# Designing a minibinder against shikimate kinase

The target was shikimate kinase from an unclassified Lactobacillus.

Target sequence: MNQNPIVLIGFMGVGKTSVGAFLAKKTKVNFCDTDKMITKTEGATPGEIFNKKGEPYFRRIESQILEQALKNNGVISTGGGIVEVKRNIHLLKKSKATIVYLYGDLPHIMHRLLRNTKRPIVERSTTRQLHDLWERRNQMYRAIADIVVDSTDKRNNVIAAEVNLGVALKNRKELTKKDIEDSSKILALEIEIERLNHKKQDIENQLSTQRFINVIKRGSKQHRR

Starting binder sequence: MSKEELVEEIFRAIREGDTERVLELLDEFVRRYPRDREVFRVIYVKVMRLITDLKRRGEYEKSRRFFDRALPYLDKMLAVLMPADYYNYVMNVG

All structures and effects on binding described here were computed, not measured in a laboratory.

## 1. L71K

The predicted effect of L71K on affinity was detrimental, so the starting design remained the reference. In binder helix 4, L71 had rested against target T127 and R128, whereas the lysine only grazed R128. The substitution probably gave up useful hydrophobic packing while bringing like charges together.

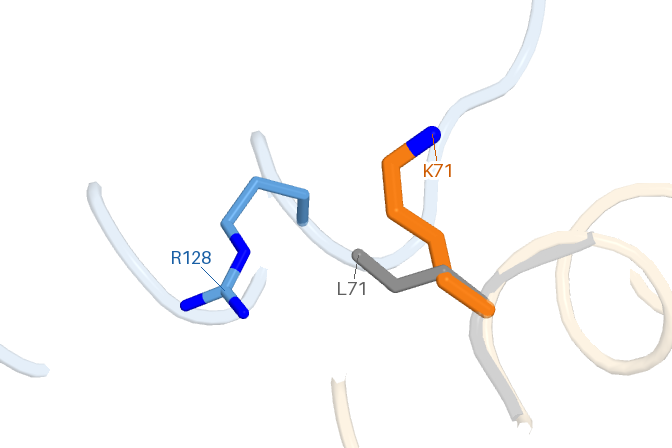
L71K near target R128, with the old binder laid onto the new pose, the old side chain in gray, the new one in orange and the target in blue. Each close-up shows one of several predicted models, with close polar atoms joined by dashes; the text counts only contacts that most of the models share.

## 2. Y86E

For Y86E, the computed effect on binding was essentially null, and the reference stood. In binder helix 5, the tyrosine had packed against target T117 and hydrogen-bonded to the backbone of target L113. Glutamate hydrogen-bonded to T117 instead. Binder L81 lost its backbone hydrogen bond to T117, while binder V90 reached target F11, so gains and losses may have balanced.

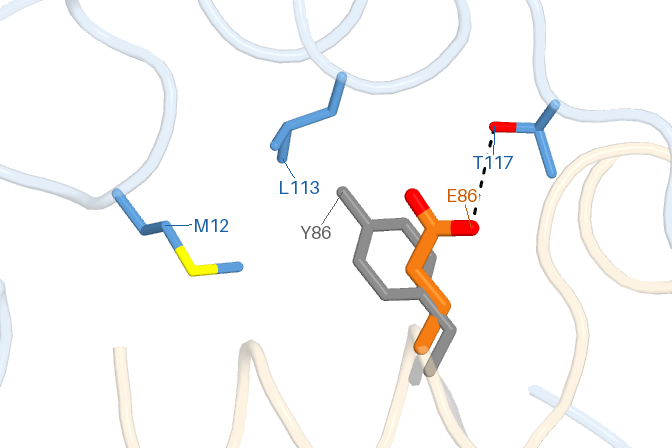
Y86E with target M12, L113 and T117.

## 3. D75H/A84K

Next came D75H/A84K, which worsened predicted binding and was dropped. D75, in binder helix 4, had touched target S125 and hydrogen-bonded to the backbones of T126 and T127 and to the T127 side chain. Of those bonds, histidine kept only that to the T127 backbone. In helix 5, binder K84 formed a salt bridge with target E123 but lost the alanine's contact with I121. The missing hydrogen bonds were a plausible cause, although neither substitution was tested alone.

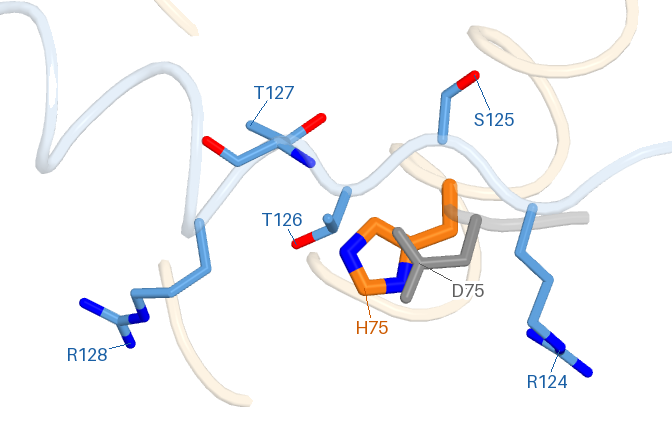
D75H with target R124, S125, T126, T127 and R128.

## 4. V80F

With V80F on the binder, predicted affinity increased, and this design became the reference. The valine, late in helix 4, had packed against P120 in a target loop. Phenylalanine made only glancing contact with target P120 and V122, so the contacts did not explain the gain.

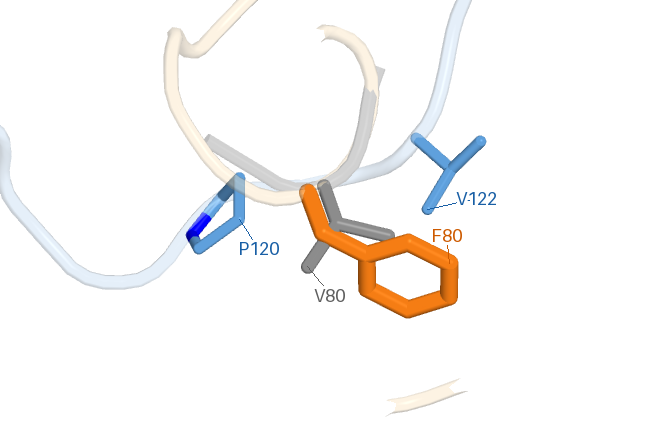
V80F with target P120 and V122.

## 5. Y44W

Y44W was predicted to make the binder much looser than the reference and was discarded. In binder helix 3, Y44 had lain against target M110 and L114 and hydrogen-bonded to T127. The new design could not be placed reliably, leaving its contacts unknown. Tryptophan is bulkier and lacks the hydroxyl, so it may have spoiled both the fit and the hydrogen bond.

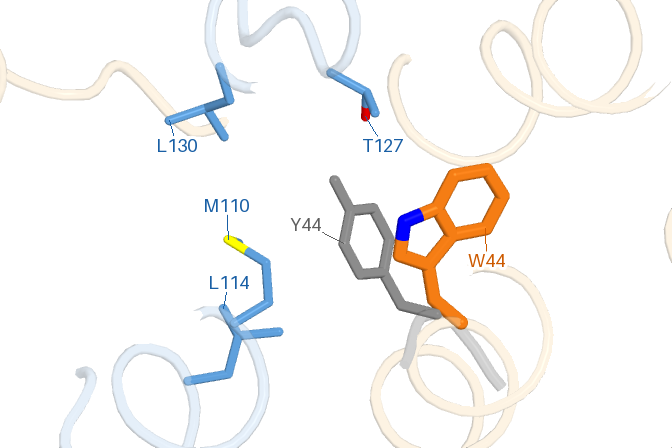
Y44W laid onto the earlier design's pose, with target M110, L114, T127 and L130.

## 6. T52I/D75V

T52I/D75V rendered the binder far less potent in modelled binding, and the reference was unchanged. Binder T52, in helix 3, had packed against target D105 and P107, while binder D75 had hydrogen-bonded to the backbone and side chain of target T127. No trustworthy complex emerged. A valine side chain cannot make those bonds, which made D75V a suspect, but the larger isoleucine at 52 could also have contributed.

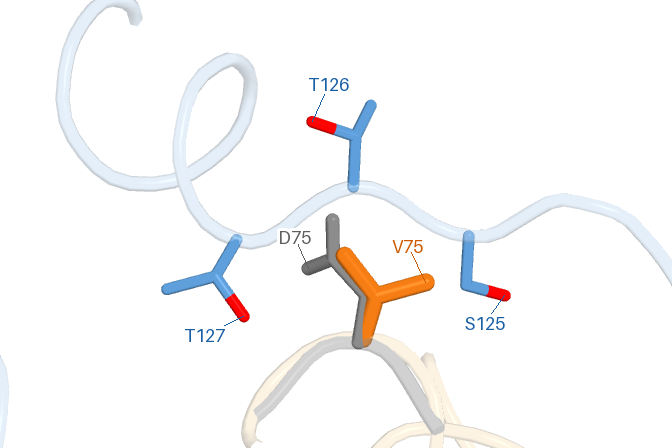
D75V laid onto the earlier design's pose, with target S125, T126 and T127.

## 7. N92S/V93F

No appreciable effect on affinity was predicted for N92S/V93F, and it was not kept. In binder helix 5, serine preserved the asparagine's contact with target F50 and its backbone hydrogen bond to R59. Binder F93 retained the valine's packing against target P46, F50 and F58, added G47, and made backbone hydrogen bonds with target G80 and G81.

Meanwhile, binder G94 switched its backbone bond from target G81 to M12, and binder Y86 bonded to the backbone of target L113. This hydrophobic patch apparently had room for a ring without needing one.

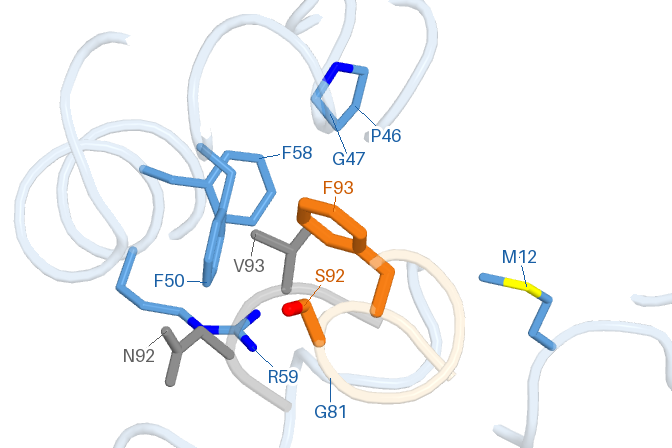
N92S/V93F with target M12, P46, G47, F50, F58, R59 and G81.

## 8. L78W

For L78W, the computed effect on binding was strongly unfavorable, and the leucine stayed. From binder helix 4 it had touched target S125, whereas tryptophan reached target L114 and L130. Other binder residues gave way: M82 left target L114, Y86 left target T117, and Y87 lost its hydrogen bond to the backbone of target T126. The large ring seemed to gain its packing at the expense of the surrounding interface.

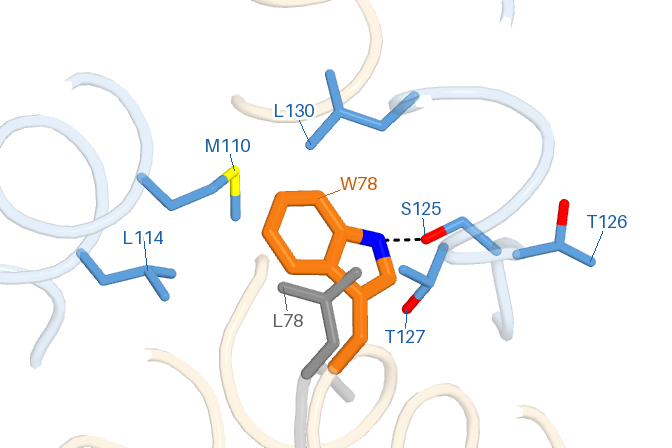
L78W with target M110, L114, S125, T126, T127 and L130.

## 9. D75I

Then came D75I, which greatly worsened predicted binding and was set aside. The aspartate had packed against target T126 and hydrogen-bonded to T127, but the isoleucine design's placement was too uncertain to interpret. This isolated position 75 as sensitive, probably because a branched, nonpolar side chain leaves the backbone and hydroxyl of target T127 without their partner.

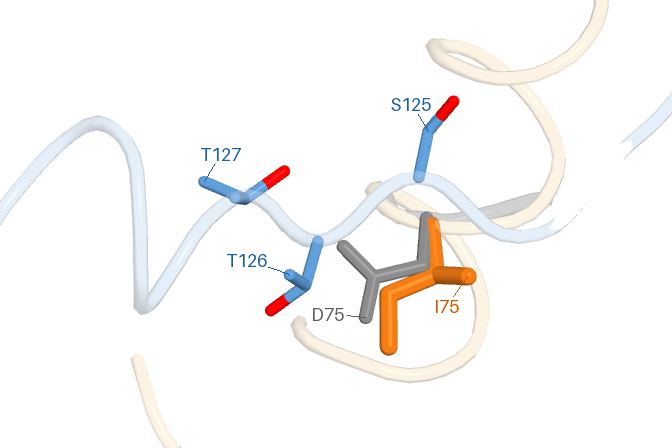
D75I laid onto the earlier design's pose, with target S125, T126 and T127.

## 10. F80L/G94S

With F80L/G94S on the binder, predicted affinity roughly matched that of the reference, which was retained. Binder L80 brushed target I121, as phenylalanine had brushed P120 and V122. At the binder's C-terminus, S94 kept the backbone hydrogen bond to target R137, lost that with target G81 and gained packing against M12. Binder P83 also met target I121, and the backbone of binder V93 bonded to target R59. The substitutions could have been individually neutral or could have offset each other.

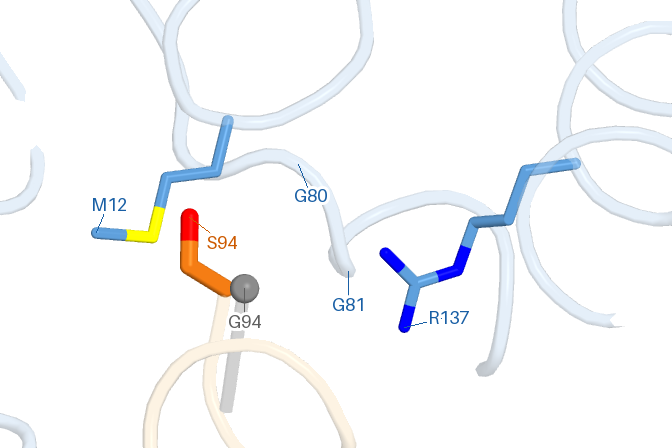
G94S with target M12, G80, G81 and R137.

## 11. V90I/G94S

V90I/G94S was predicted to make a tighter binder, and both substitutions entered the reference. In binder helix 5, V90 had touched target M12, and the longer isoleucine reached F11 as well. Binder S94 again traded the bond with target G81 for packing against M12, and binder V93 again bonded to target R59. Fuller hydrophobic contact with the F11–M12 loop was a reasonable explanation, but V90I was never tested alone, so the gain belonged to the pair.

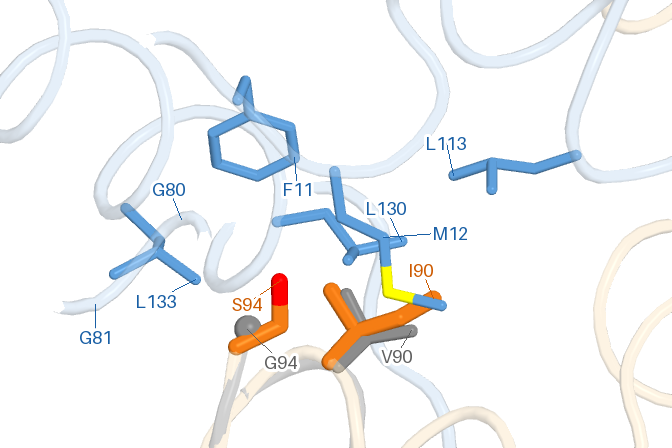
V90I/G94S with target F11, M12, G80, G81, L113, L130 and L133.

## 12. F67Q/L71V

F67Q/L71V rendered the binder less potent in modelled binding and was not carried forward. Both original helix 4 residues had packed against target T127 and R128, with F67 also reaching H131. Neither replacement held a lasting contact, and binder K55 lost its salt bridge to target E135. As with L71K, this target helix seemed to prefer sizeable hydrophobic partners.

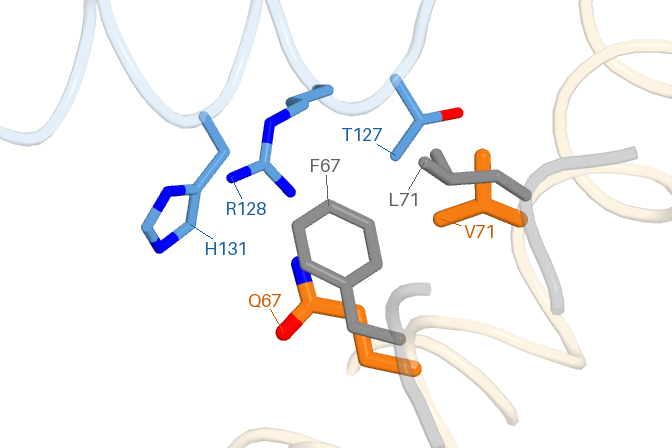
F67Q/L71V with target T127, R128 and H131.

## 13. F67V/L81W

The predicted effect of F67V/L81W on affinity was severely detrimental, and the reference stood. Binder V67 only grazed target R128, giving up the ring's contacts with T127 and H131. At the end of helix 4, binder W81 still packed against target L114 but lost the leucine's backbone hydrogen bond to T117.

Binder K55, M82 and Y87 also lost their respective interactions with target E135, L114 and T126, although binder S94 gained a backbone bond with target G81. Lost packing at 67, crowding at 81, or both could have been responsible.

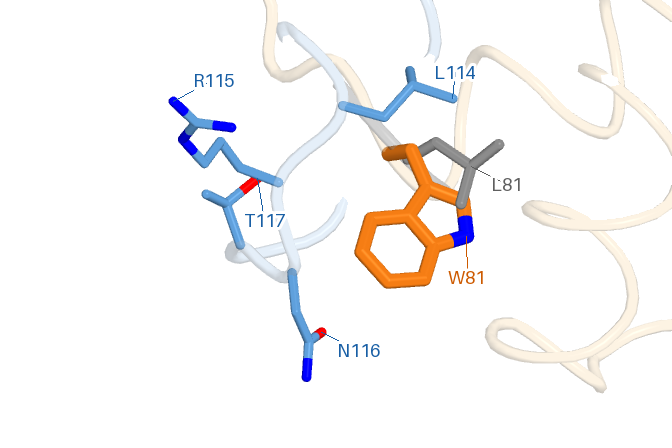
L81W with target L114, R115, N116 and T117.

## 14. R41K/D75N

For R41K/D75N, the computed effect on binding was negligible, and neither substitution was adopted. In binder helix 3, R41 had packed against target L114, while lysine only skimmed L114, R115 and T117. Binder N75 reproduced the aspartate's packing against target T126 and its hydrogen bonds to T127. Alongside the histidine, valine and isoleucine designs, this suggested that a short hydrogen-bonding side chain mattered more at 75 than a negative charge.

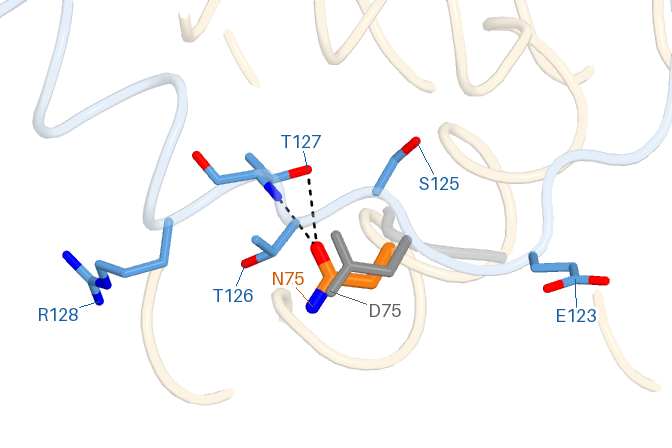
D75N with target E123, S125, T126, T127 and R128.

## 15. Y87R

Next was Y87R, which worsened predicted binding and was dropped. In binder helix 5, the tyrosine had packed against target L130 and hydrogen-bonded to Q129 and the backbone of T126. Arginine replaced all this with a salt bridge to target E123.

Binder S94 gained backbone bonds with target G80 and G81, but binder L78, L81 and V93 lost their respective interactions with target S125, T117 and R59. The charge pair was apparently a poor exchange for a ring that both packed and hydrogen-bonded.

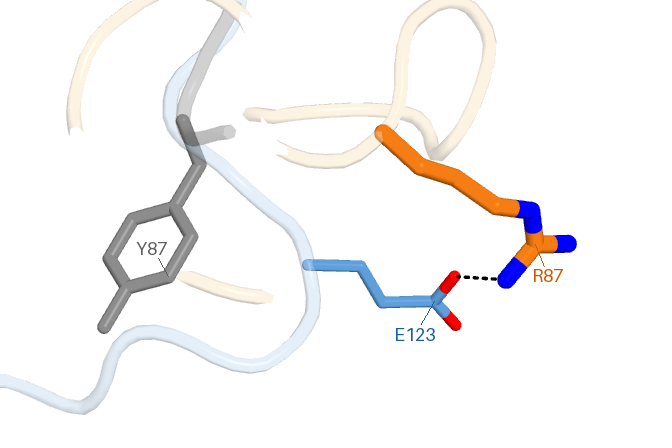
Y87R near target E123, with the old binder laid onto the new pose.

## 16. R49Y/N88E

With R49Y/N88E on the binder, predicted affinity increased, and this design became the reference. In helix 3, binder Y49 kept the arginine's packing against target P107 but gave up its salt bridge with D105. Binder position 88, in helix 5, had no persistent target contact before or after.

Elsewhere, binder R37 gained packing against target K118, and binder R41 bonded to the backbone of target H111. Binder L81 moved its backbone bond from target T117 to R115, and binder M82 left target L114. Aromatic rings often sit well against proline, but the gain could not be assigned to either substitution or separated from these shifts.

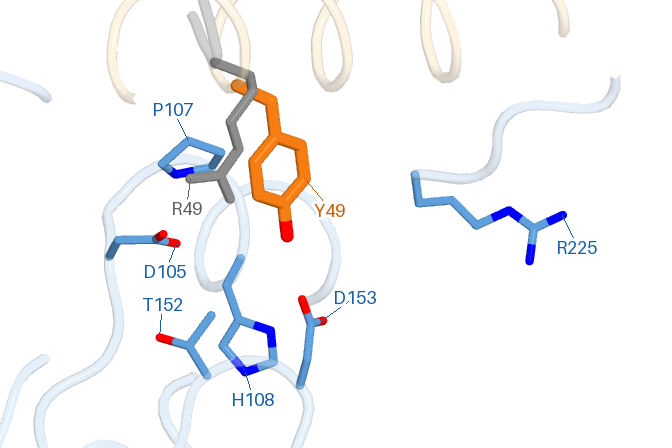
R49Y with target D105, P107, H108, T152, D153 and R225.

## 17. E38Q/S94A

E38Q/S94A was predicted to make the binder neither tighter nor looser, and the reference was kept. Binder position 38, in helix 3, made no stable target contact with either side chain. Binder A94 matched serine in packing against target M12 and bonding through its backbone to R137, suggesting that the hydroxyl was dispensable. Binder P83 gained contact with target R115, while binder Y44 lost contact with target L114.

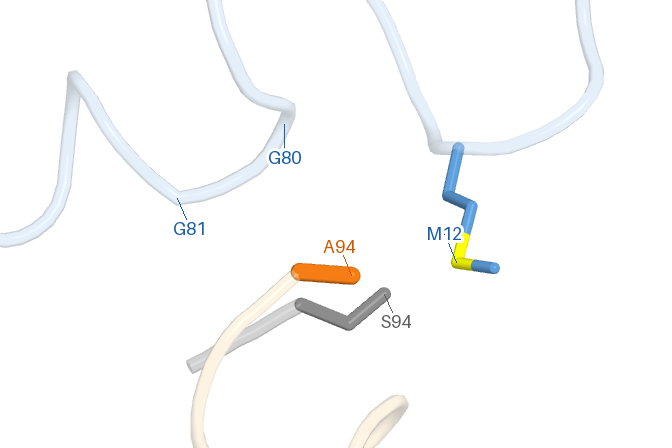
S94A with target M12, G80 and G81.

## The resulting design and what the target wants

The best design was that of the sixteenth step, carrying R49Y/V80F/N88E/V90I/G94S, and it was predicted to bind far better than the start, with a confidently modelled interface.

Final binder sequence: MSKEELVEEIFRAIREGDTERVLELLDEFVRRYPRDREVFRVIYVKVMYLITDLKRRGEYEKSRRFFDRALPYLDKMLAFLMPADYYEYIMNVS

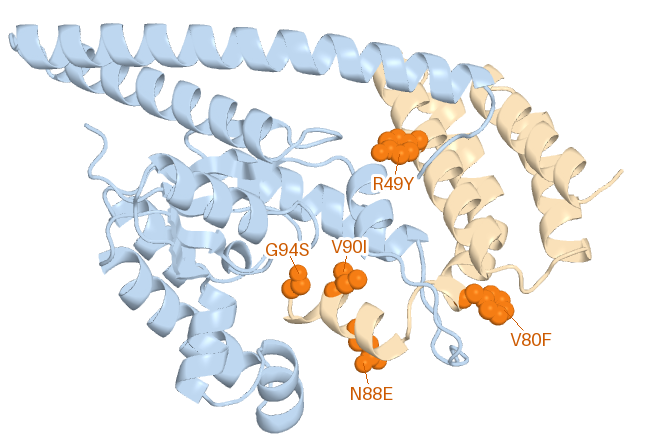
The final complex, with the target in pale blue, the binder in pale orange and the side chains that differ from the start as orange spheres.

The predictions favored a binder that surrounded target T127 with both packing and hydrogen bonds. That meant tyrosine at binder position 44, aspartate or asparagine at 75, and substantial hydrophobic residues such as F67 and L71. Nearby, they favored binder Y87 against target Q129 and L130.

Toward the binder's C-terminus, they favored hydrophobic residues at 90 against target M12 and at 93 against target P46, F50 and F58, with a small residue at 94 bonding through its backbone to target R137. Binder positions 86, 92 and 93 tolerated the substitutions tried. V90I/G94S and R49Y/N88E were supported only as pairs, and V80F helped without a clear structural reason.

The predictions argued against tryptophan at binder position 44 or 78, and possibly 81, against nonpolar side chains at 75, and against shrinking the hydrophobic pair at 67 and 71. They also disfavored trading the packing of binder L71 or Y87 for a positive charge, even where a salt bridge formed.